User: The target is a tail assembly chaperone E/41/14-like protein from Hyphomicrobiales: MLWKTQAHPLKHPITIGDKTYAAVMLREPDADALEAIDDLGMKEGERARIGQLKGLLCALADVPGEVIGKLHRDDFIALQEIAIPLLHPSEGSGAV

The starting binder is a nanobody, numbered sequentially rather than by an antibody scheme: QVQLQESGGGLVQPGGSLRLSCAASGLTKYILKIGWFRQAPGKEREFVAMISRKRGITDYADSVKGRFTISRDNGKNTVYLQMDSLKPEDTAVYYCAAKQRLFADYRKPEAYDSWGQGTQVTVSS

In silico complex, binder last:
């Protein structure tokens, strides 16, 4: 089974300790990720806060949260644009 | 699908306690939150308490904070509402509900996709 993933090369790589992160991969959320995202408190019709958007990326990304916390603004915005479509269910039964 | 079954309601004197249970079955893995609501005659369903499925995050209506405690037993897919220091104004039918949609306001009944049949709680001298 192949879950949708999307890699974003960072314009501004992040170094933490001895490790450099040059890309972030976002993936479709599993049930645990969906709960974590819902717990952020984002609501339809309300502007999301920066902390909520950070939490969303942390739930979908393949890197530690501290990498997300250190992203350059341009990379943060690019990842946010990638993340939104990953939250929408594929077409189908309409159960969600 | 998710099926919910409440139990534990009854008649109690003011100051007394009751413990409600909400047993969930079916596709429980996709539940994001379980909420308790109550409805007194002639009133709208009002939010009482919420707990997130796995992470255990809780919230309470101001009117019950400090008196009611929501908890879960992950091994049984069961959520509990411990109600202490009960007052006549707590008299209502209590419903548990399961939220499966992202971003809907958990304090509003419209956010919940599945509902139990309700259990009566009556507080009177």
């Amino acid at each position: 089974m192949l879950w949708k993933t999307q890699a974003h090369p960072l314009k501004h790589p992040i170094t933490i300790g001895d490790k450099t992160y040059a890309a972030v991969m976002l993936r479709e959320p599993d049930a645990d990720a969906l709960e974590a995202i819902d717990d952020l408190g984002m609501k339809e019709g309300e502007r999301a806060r920066i902390g909520q958007l950070k939490g969303l990326l942390c739930a979908l990304a393949d890197v530690p949260g501290e990498v997300i916390g250190k992203l350059h603004r341009d990379d943060f915005i690019a990842l946010q644009e990638i993340a939104i479509p990953l939250l929408h269910p594929s077409e189908g039964s309409g159960a969600v | 699908q998710v099926q919910l079954q409440e139990s534990g309601g009854g008649l109690v004197q003011p100051g007394g306690s009751l413990r409600l249970s909400c047993a969930a079955s079916g596709l429980t893995k996709y539940i994001l939150k379980i909420g308790w609501f109550r409805q007194a005659p002639g009133k709208e369903r009002e939010f009482v308490a919420m707990i997130s499925r796995k992470r255990g995050i809780t919230d309470y209506a101001d009117s019950v904070k400090g008196r009611f405690t929501i908890s879960r037993d992950n091994g049984k897919n069961t959520v509990y509402l411990q109600m202490d220091s009960l007052k006549p104004e707590d008299t209502a039918v209590y419903y548990c509900a399961a939220k499966q949609r992202l971003f809907a306001d958990y304090r509003k009944p419209e956010a919940y996709d599945s509902w139990g049949q309700g259990t009566q709680v009556t507080v009177s001298s």

Where do they meet?

Advisor: Mainly along an acidic target helix bearing Asp32, Glu35, Asp38 and Asp39, which the binder's CDR1 and CDR2 loops meet with several basic residues. CDR3 reaches a hydrophobic patch of target Ile37, Met42 and Leu87. All structures and binding effects here come from computation, not measurement.

User: Binder Lys33 in CDR1 forms salt bridges with target Asp38 and Asp39. True or false: K33R would boost affinity.

Advisor: False; predicted affinity goes down. The mutant cannot be placed reliably, but since the charge is unchanged, lysine's shape may matter.

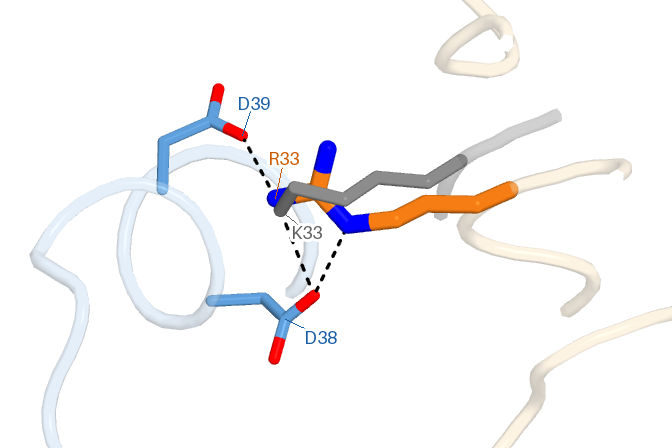
K33R near target Asp38 and Asp39, with the old side chain gray, the new orange and target residues blue. The close-ups each come from a single predicted structure, whose polar contacts are dashed; the discussion ignores those that don't recur across predictions.

User: Binder Ala104 in CDR3 has no consistent target contact. Would you expect A104L to destabilise the complex?

Advisor: No, the complex is predicted to be stabilised, and this mutant becomes the incumbent. Leucine only grazes target Met42 and Glu44. However, binder Leu102 gains target Ile37, and binder Phe103 trades its backbone hydrogen bond with target Asp38 for one with Glu44, suggesting that the loop settles differently.

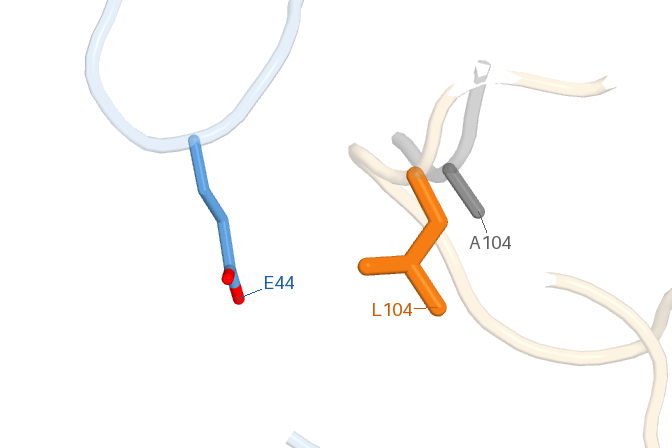
A104L beside target Glu44.

User: Binder Tyr30 in CDR1 rests on target Ala31, while Arg101 in CDR3 brushes target Asp38 and Ala95. Is Y30F/R101L an improvement over the incumbent?

Advisor: No, it is a predicted step backward. Phenylalanine has no lasting contact, and leucine only skims target Asp38. Either mutation could be responsible.

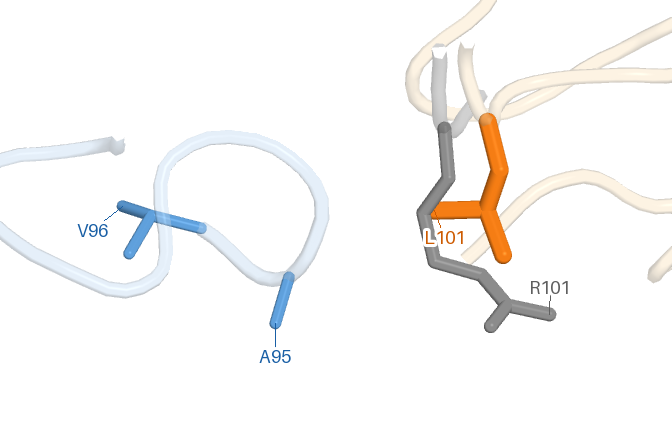
R101L with target Ala95 and Val96.

User: In CDR2, Lys54 pairs with target Asp32 and makes a backbone hydrogen bond to Glu35; binder Ile57 lies against target Asp39. How would you characterise the impact of K54Y/I57N?

Advisor: The modelled bound state is strongly destabilised. No dependable arrangement emerges, so contacts cannot explain why.

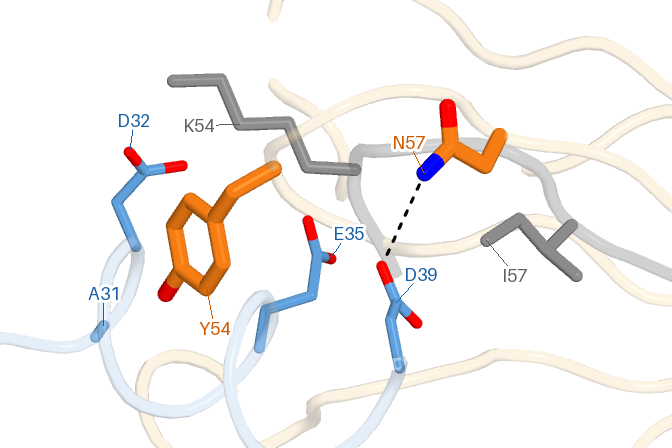
K54Y/I57N with target Ala31, Asp32, Glu35 and Asp39.

User: Ser52 in CDR2 now lightly touches target Glu35 and Asp39. Where does S52G/K54R, which also replaces that Asp32-paired lysine, stand against the incumbent?

Advisor: About level in predicted binding, so the incumbent stays. Glycine grazes target Glu35, while arginine preserves lysine's interactions and adds target Ala31.

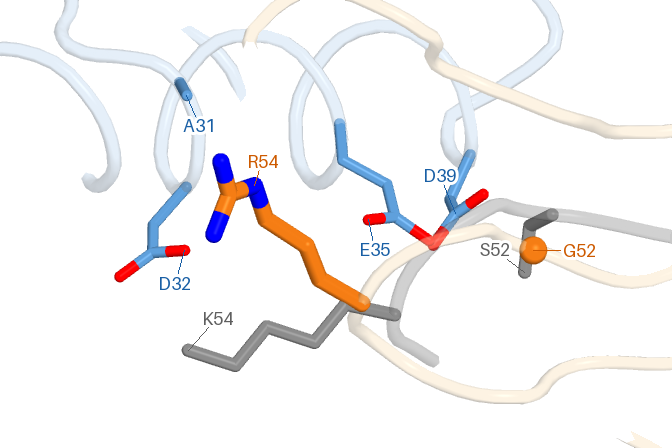
S52G/K54R with target Ala31, Asp32, Glu35 and Asp39.

User: True or false: Y30H/S52I, replacing the tyrosine on target Ala31 and the serine beside Glu35 and Asp39, would boost affinity.

Advisor: False; predicted affinity drops sharply, with no trustworthy placement. Isoleucine may crowd the helix, though histidine's effect is not separated out.

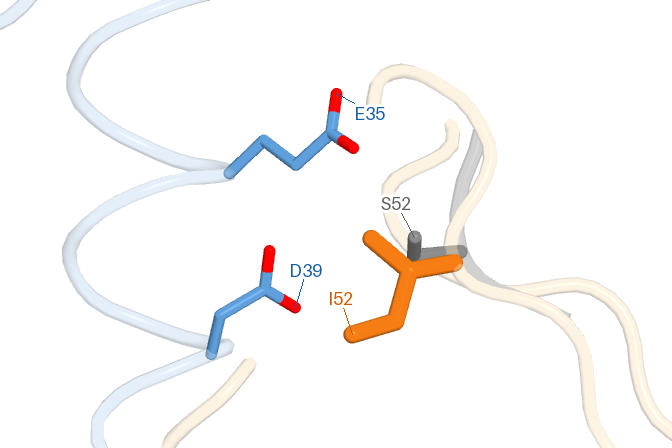
S52I overlaid on the incumbent's pose, with target Glu35 and Asp39.

User: Binder Phe103 nestles against target Ile37, Met42, Lys43 and Leu87; binder Leu104 skims Met42 and Glu44. Would you expect F103L/L104M to destabilise the complex?

Advisor: Yes, destabilisation is predicted. Binder Leu103 keeps the backbone bond with target Glu44 but loses Ile37 and Leu87, and methionine only brushes Met42. The aromatic ring probably spans this patch better, although both mutations may contribute.

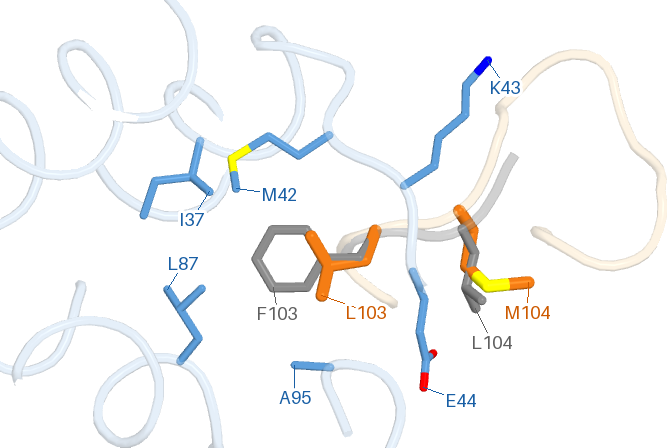
F103L/L104M with target Ile37, Met42, Lys43, Glu44, Leu87 and Ala95.

User: Binder Leu102 contacts target Leu34, Ile37 and Asp38, and binder Lys54 still pairs with Asp32. Is K54R/L102Q an improvement?

Advisor: No, predicted binding takes a step backward. Arginine keeps the salt bridge; glutamine hydrogen-bonds to target Leu34's backbone but loses Ile37. Since K54R appeared in a level mutant, lost hydrophobic packing at 102 is the likelier cause.

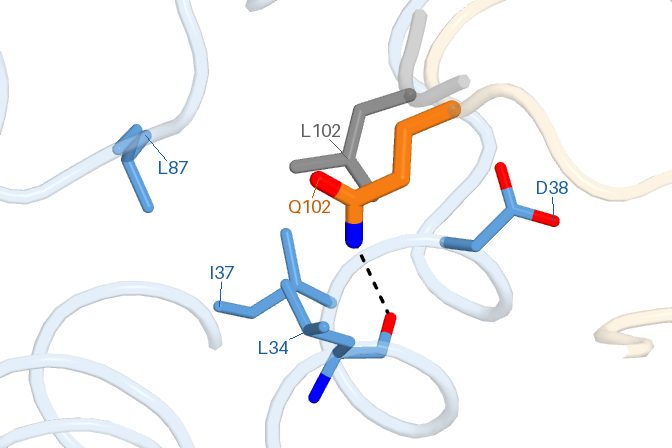
L102Q with target Leu34, Ile37, Asp38 and Leu87.

User: S52D/F103Y changes the serine near target Glu35 and Asp39 and the ring on the hydrophobic patch. What is its impact on the bound state?

Advisor: The computed bound state is greatly destabilised, and its geometry is uncertain. Aspartate may repel the target's acids, tyrosine's hydroxyl may suit the patch poorly, or both.

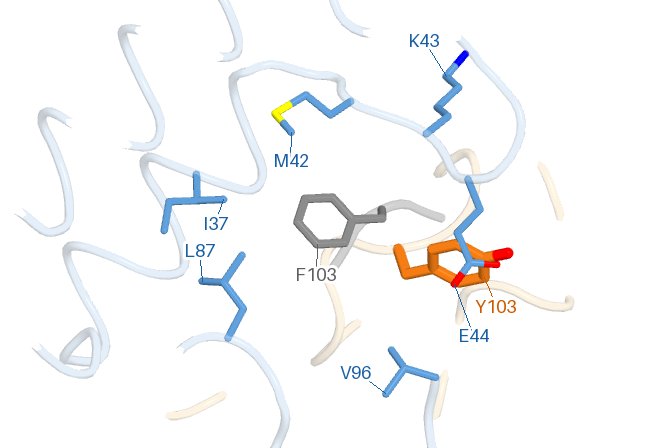
F103Y overlaid on the incumbent's pose, with target Ile37, Met42, Lys43, Glu44, Leu87 and Val96.

User: Where does S52V stand, changing only that serine beside target Glu35 and Asp39?

Advisor: Far behind the incumbent in predicted binding, without a reliable pose. Given that the glycine-containing mutant holds level, this position probably has little room for a branched side chain.

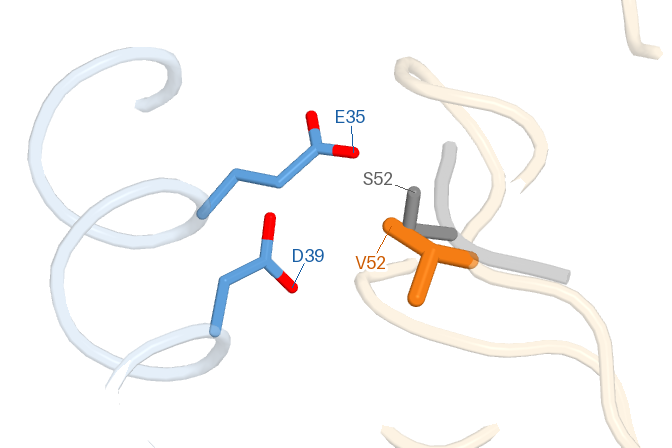
S52V with target Glu35 and Asp39.

User: In CDR2, Arg53 forms salt bridges with target Asp32 and Glu35. Binder Arg55 pairs with target Asp39 and contacts Glu35 and Ala36. True or false: R53T/R55Y would boost affinity.

Advisor: False; expected affinity falls steeply, and the binder's position is unresolved. Lost salt bridges or tyrosine's bulky ring could be responsible.

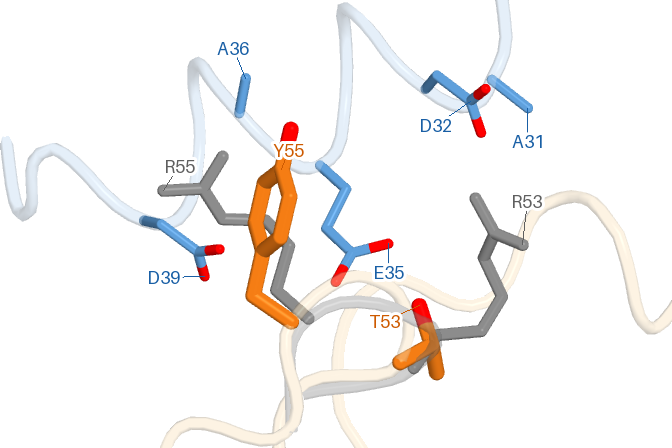
R53T/R55Y overlaid on the incumbent's pose, with target Ala31, Asp32, Glu35, Ala36 and Asp39.

User: Would you expect K54S/R55S, replacing salt-bridge partners of target Asp32 and Asp39, to destabilise the complex?

Advisor: No, it is predicted to be stabilised, making this the incumbent. Both serines keep backbone bonds to target Glu35 and add side-chain hydrogen bonds to it. Binder Ser55 and Ser52 bond to target Asp39, and binder Arg53 to target Ala31's backbone. A compact hydroxyl network seems to suit these acids better than long, flexible charged chains do.

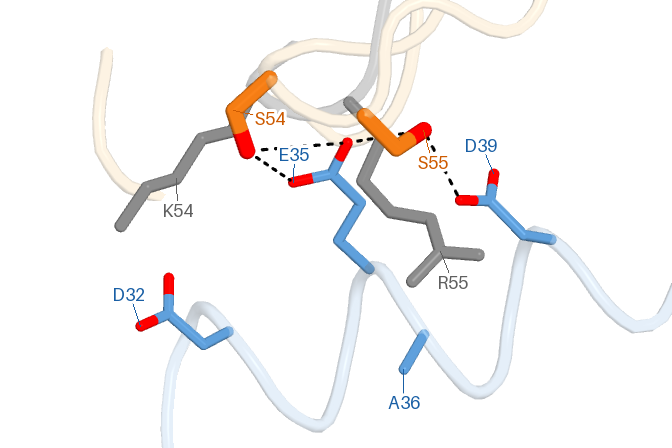
K54S/R55S with target Asp32, Glu35, Ala36 and Asp39.

User: Binder Ser54 now holds target Glu35 through backbone and side chain. Is S54G an improvement?

Advisor: No, it is a large predicted step backward. Glycine merely grazes target Glu35 and Asp39. Binder Arg53 loses its bonds to target Ala31 and Asp32, and binder Lys29 loses contact with Ala31. Serine probably both anchors the loop and limits its flexibility.

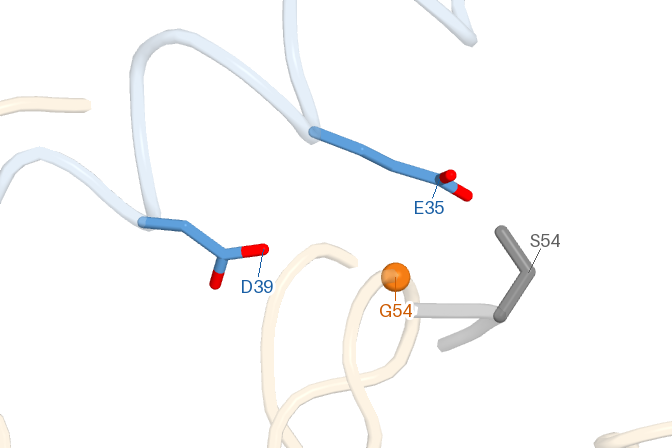
S54G with target Glu35 and Asp39.

User: Binder Tyr30 sits on target Ala31, and binder Ile57 on Asp39. How would you characterise the impact of Y30I/I57L?

Advisor: The modelled bound state is stabilised, and this mutant becomes the incumbent. Both positions keep their partners. Binder Arg53 gains packing against target Ala31 and Glu35 but loses its Ala31 hydrogen bond, while binder Lys29 and Leu102 lose target Ala31 and Leu34, respectively. These mixed shifts do not clearly explain the gain.

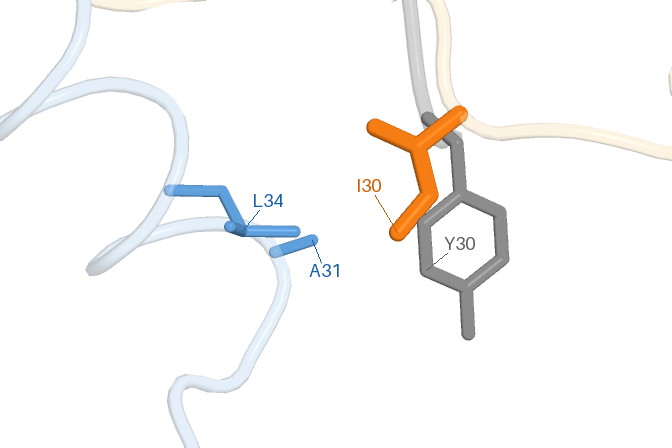
Y30I with target Ala31 and Leu34.

User: Binder Leu102 now lies against target Ile37 and Asp38. Where does L102R stand?

Advisor: Far behind the incumbent in the predictions, with no convincing placement. A possible pairing with target Asp38 apparently cannot replace leucine's packing.

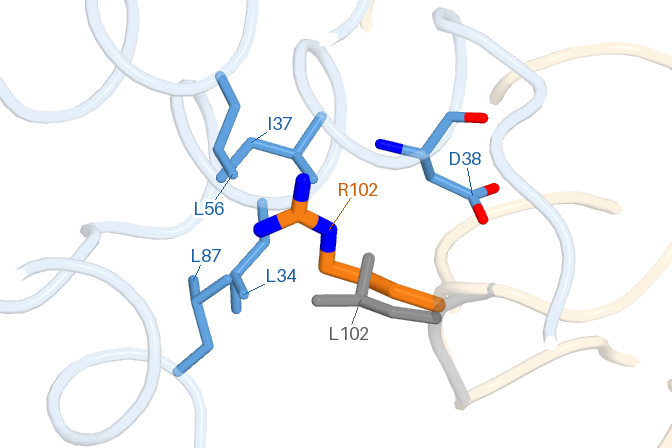
L102R overlaid on the incumbent's pose, with target Leu34, Ile37, Asp38, Leu56 and Leu87.

User: True or false: L102D, at that same contact with target Ile37 and Asp38, would boost affinity.

Advisor: False; predicted affinity goes far down, and the pose is uncertain. Repulsion from target Asp38 may contribute, but the glutamine, arginine and aspartate mutants together suggest a need for hydrophobicity.

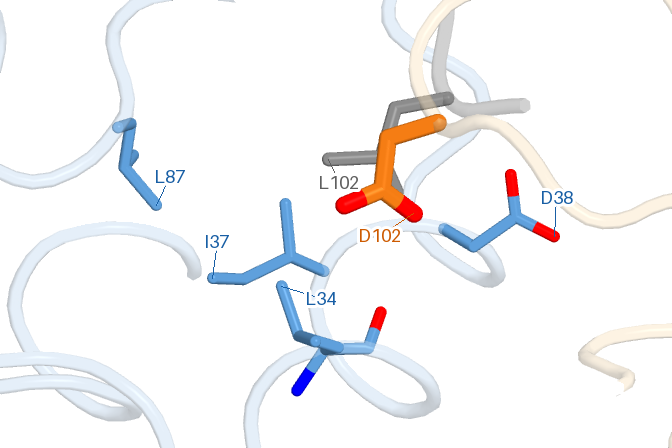
L102D with target Leu34, Ile37, Asp38 and Leu87.

User: Which design is best overall, and what does this target want?

Advisor: Y30I/K54S/R55S/I57L/A104L is predicted to bind far better than the start, with a confidently modelled interface: QVQLQESGGGLVQPGGSLRLSCAASGLTKIILKIGWFRQAPGKEREFVAMISRSSGLTDYADSVKGRFTISRDNGKNTVYLQMDSLKPEDTAVYYCAAKQRLFLDYRKPEAYDSWGQGTQVTVSS

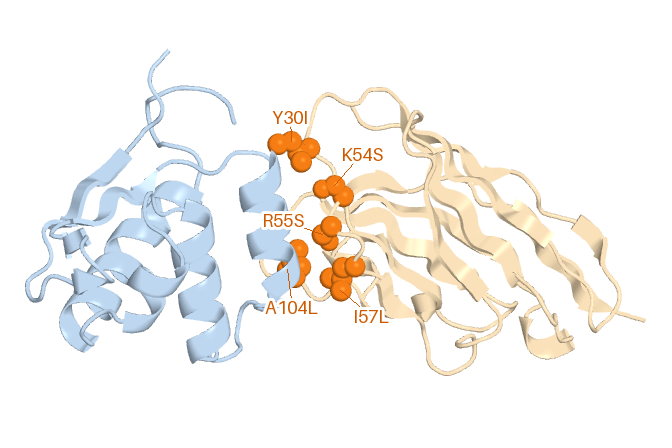
The final complex, target pale blue and binder pale orange, with side chains that differ from the start as orange spheres.

The predictions favor small hydrogen-bonding residues at binder positions 52, 54 and 55, where serines engage target Glu35 and Asp39. Salt bridges surround them: binder Lys33 with target Asp38 and Asp39, binder Arg53 with Asp32 and Glu35, binder Lys99 with Asp38, and binder Asp105 with Lys43.

They also favor hydrophobic CDR3 residues: Leu102 against target Ile37, Phe103 spanning target Ile37, Met42 and Leu87, and binder Leu104 alongside. Binder Ile30 and Leu57 are favored as a pair, while binder Leu32 lies along the helix throughout.

They disfavor branched residues at 52, glycine at 54, polar or charged residues at 102, and arginine at 33. Even on this acidic surface, side-chain fit appears to matter more than total positive charge.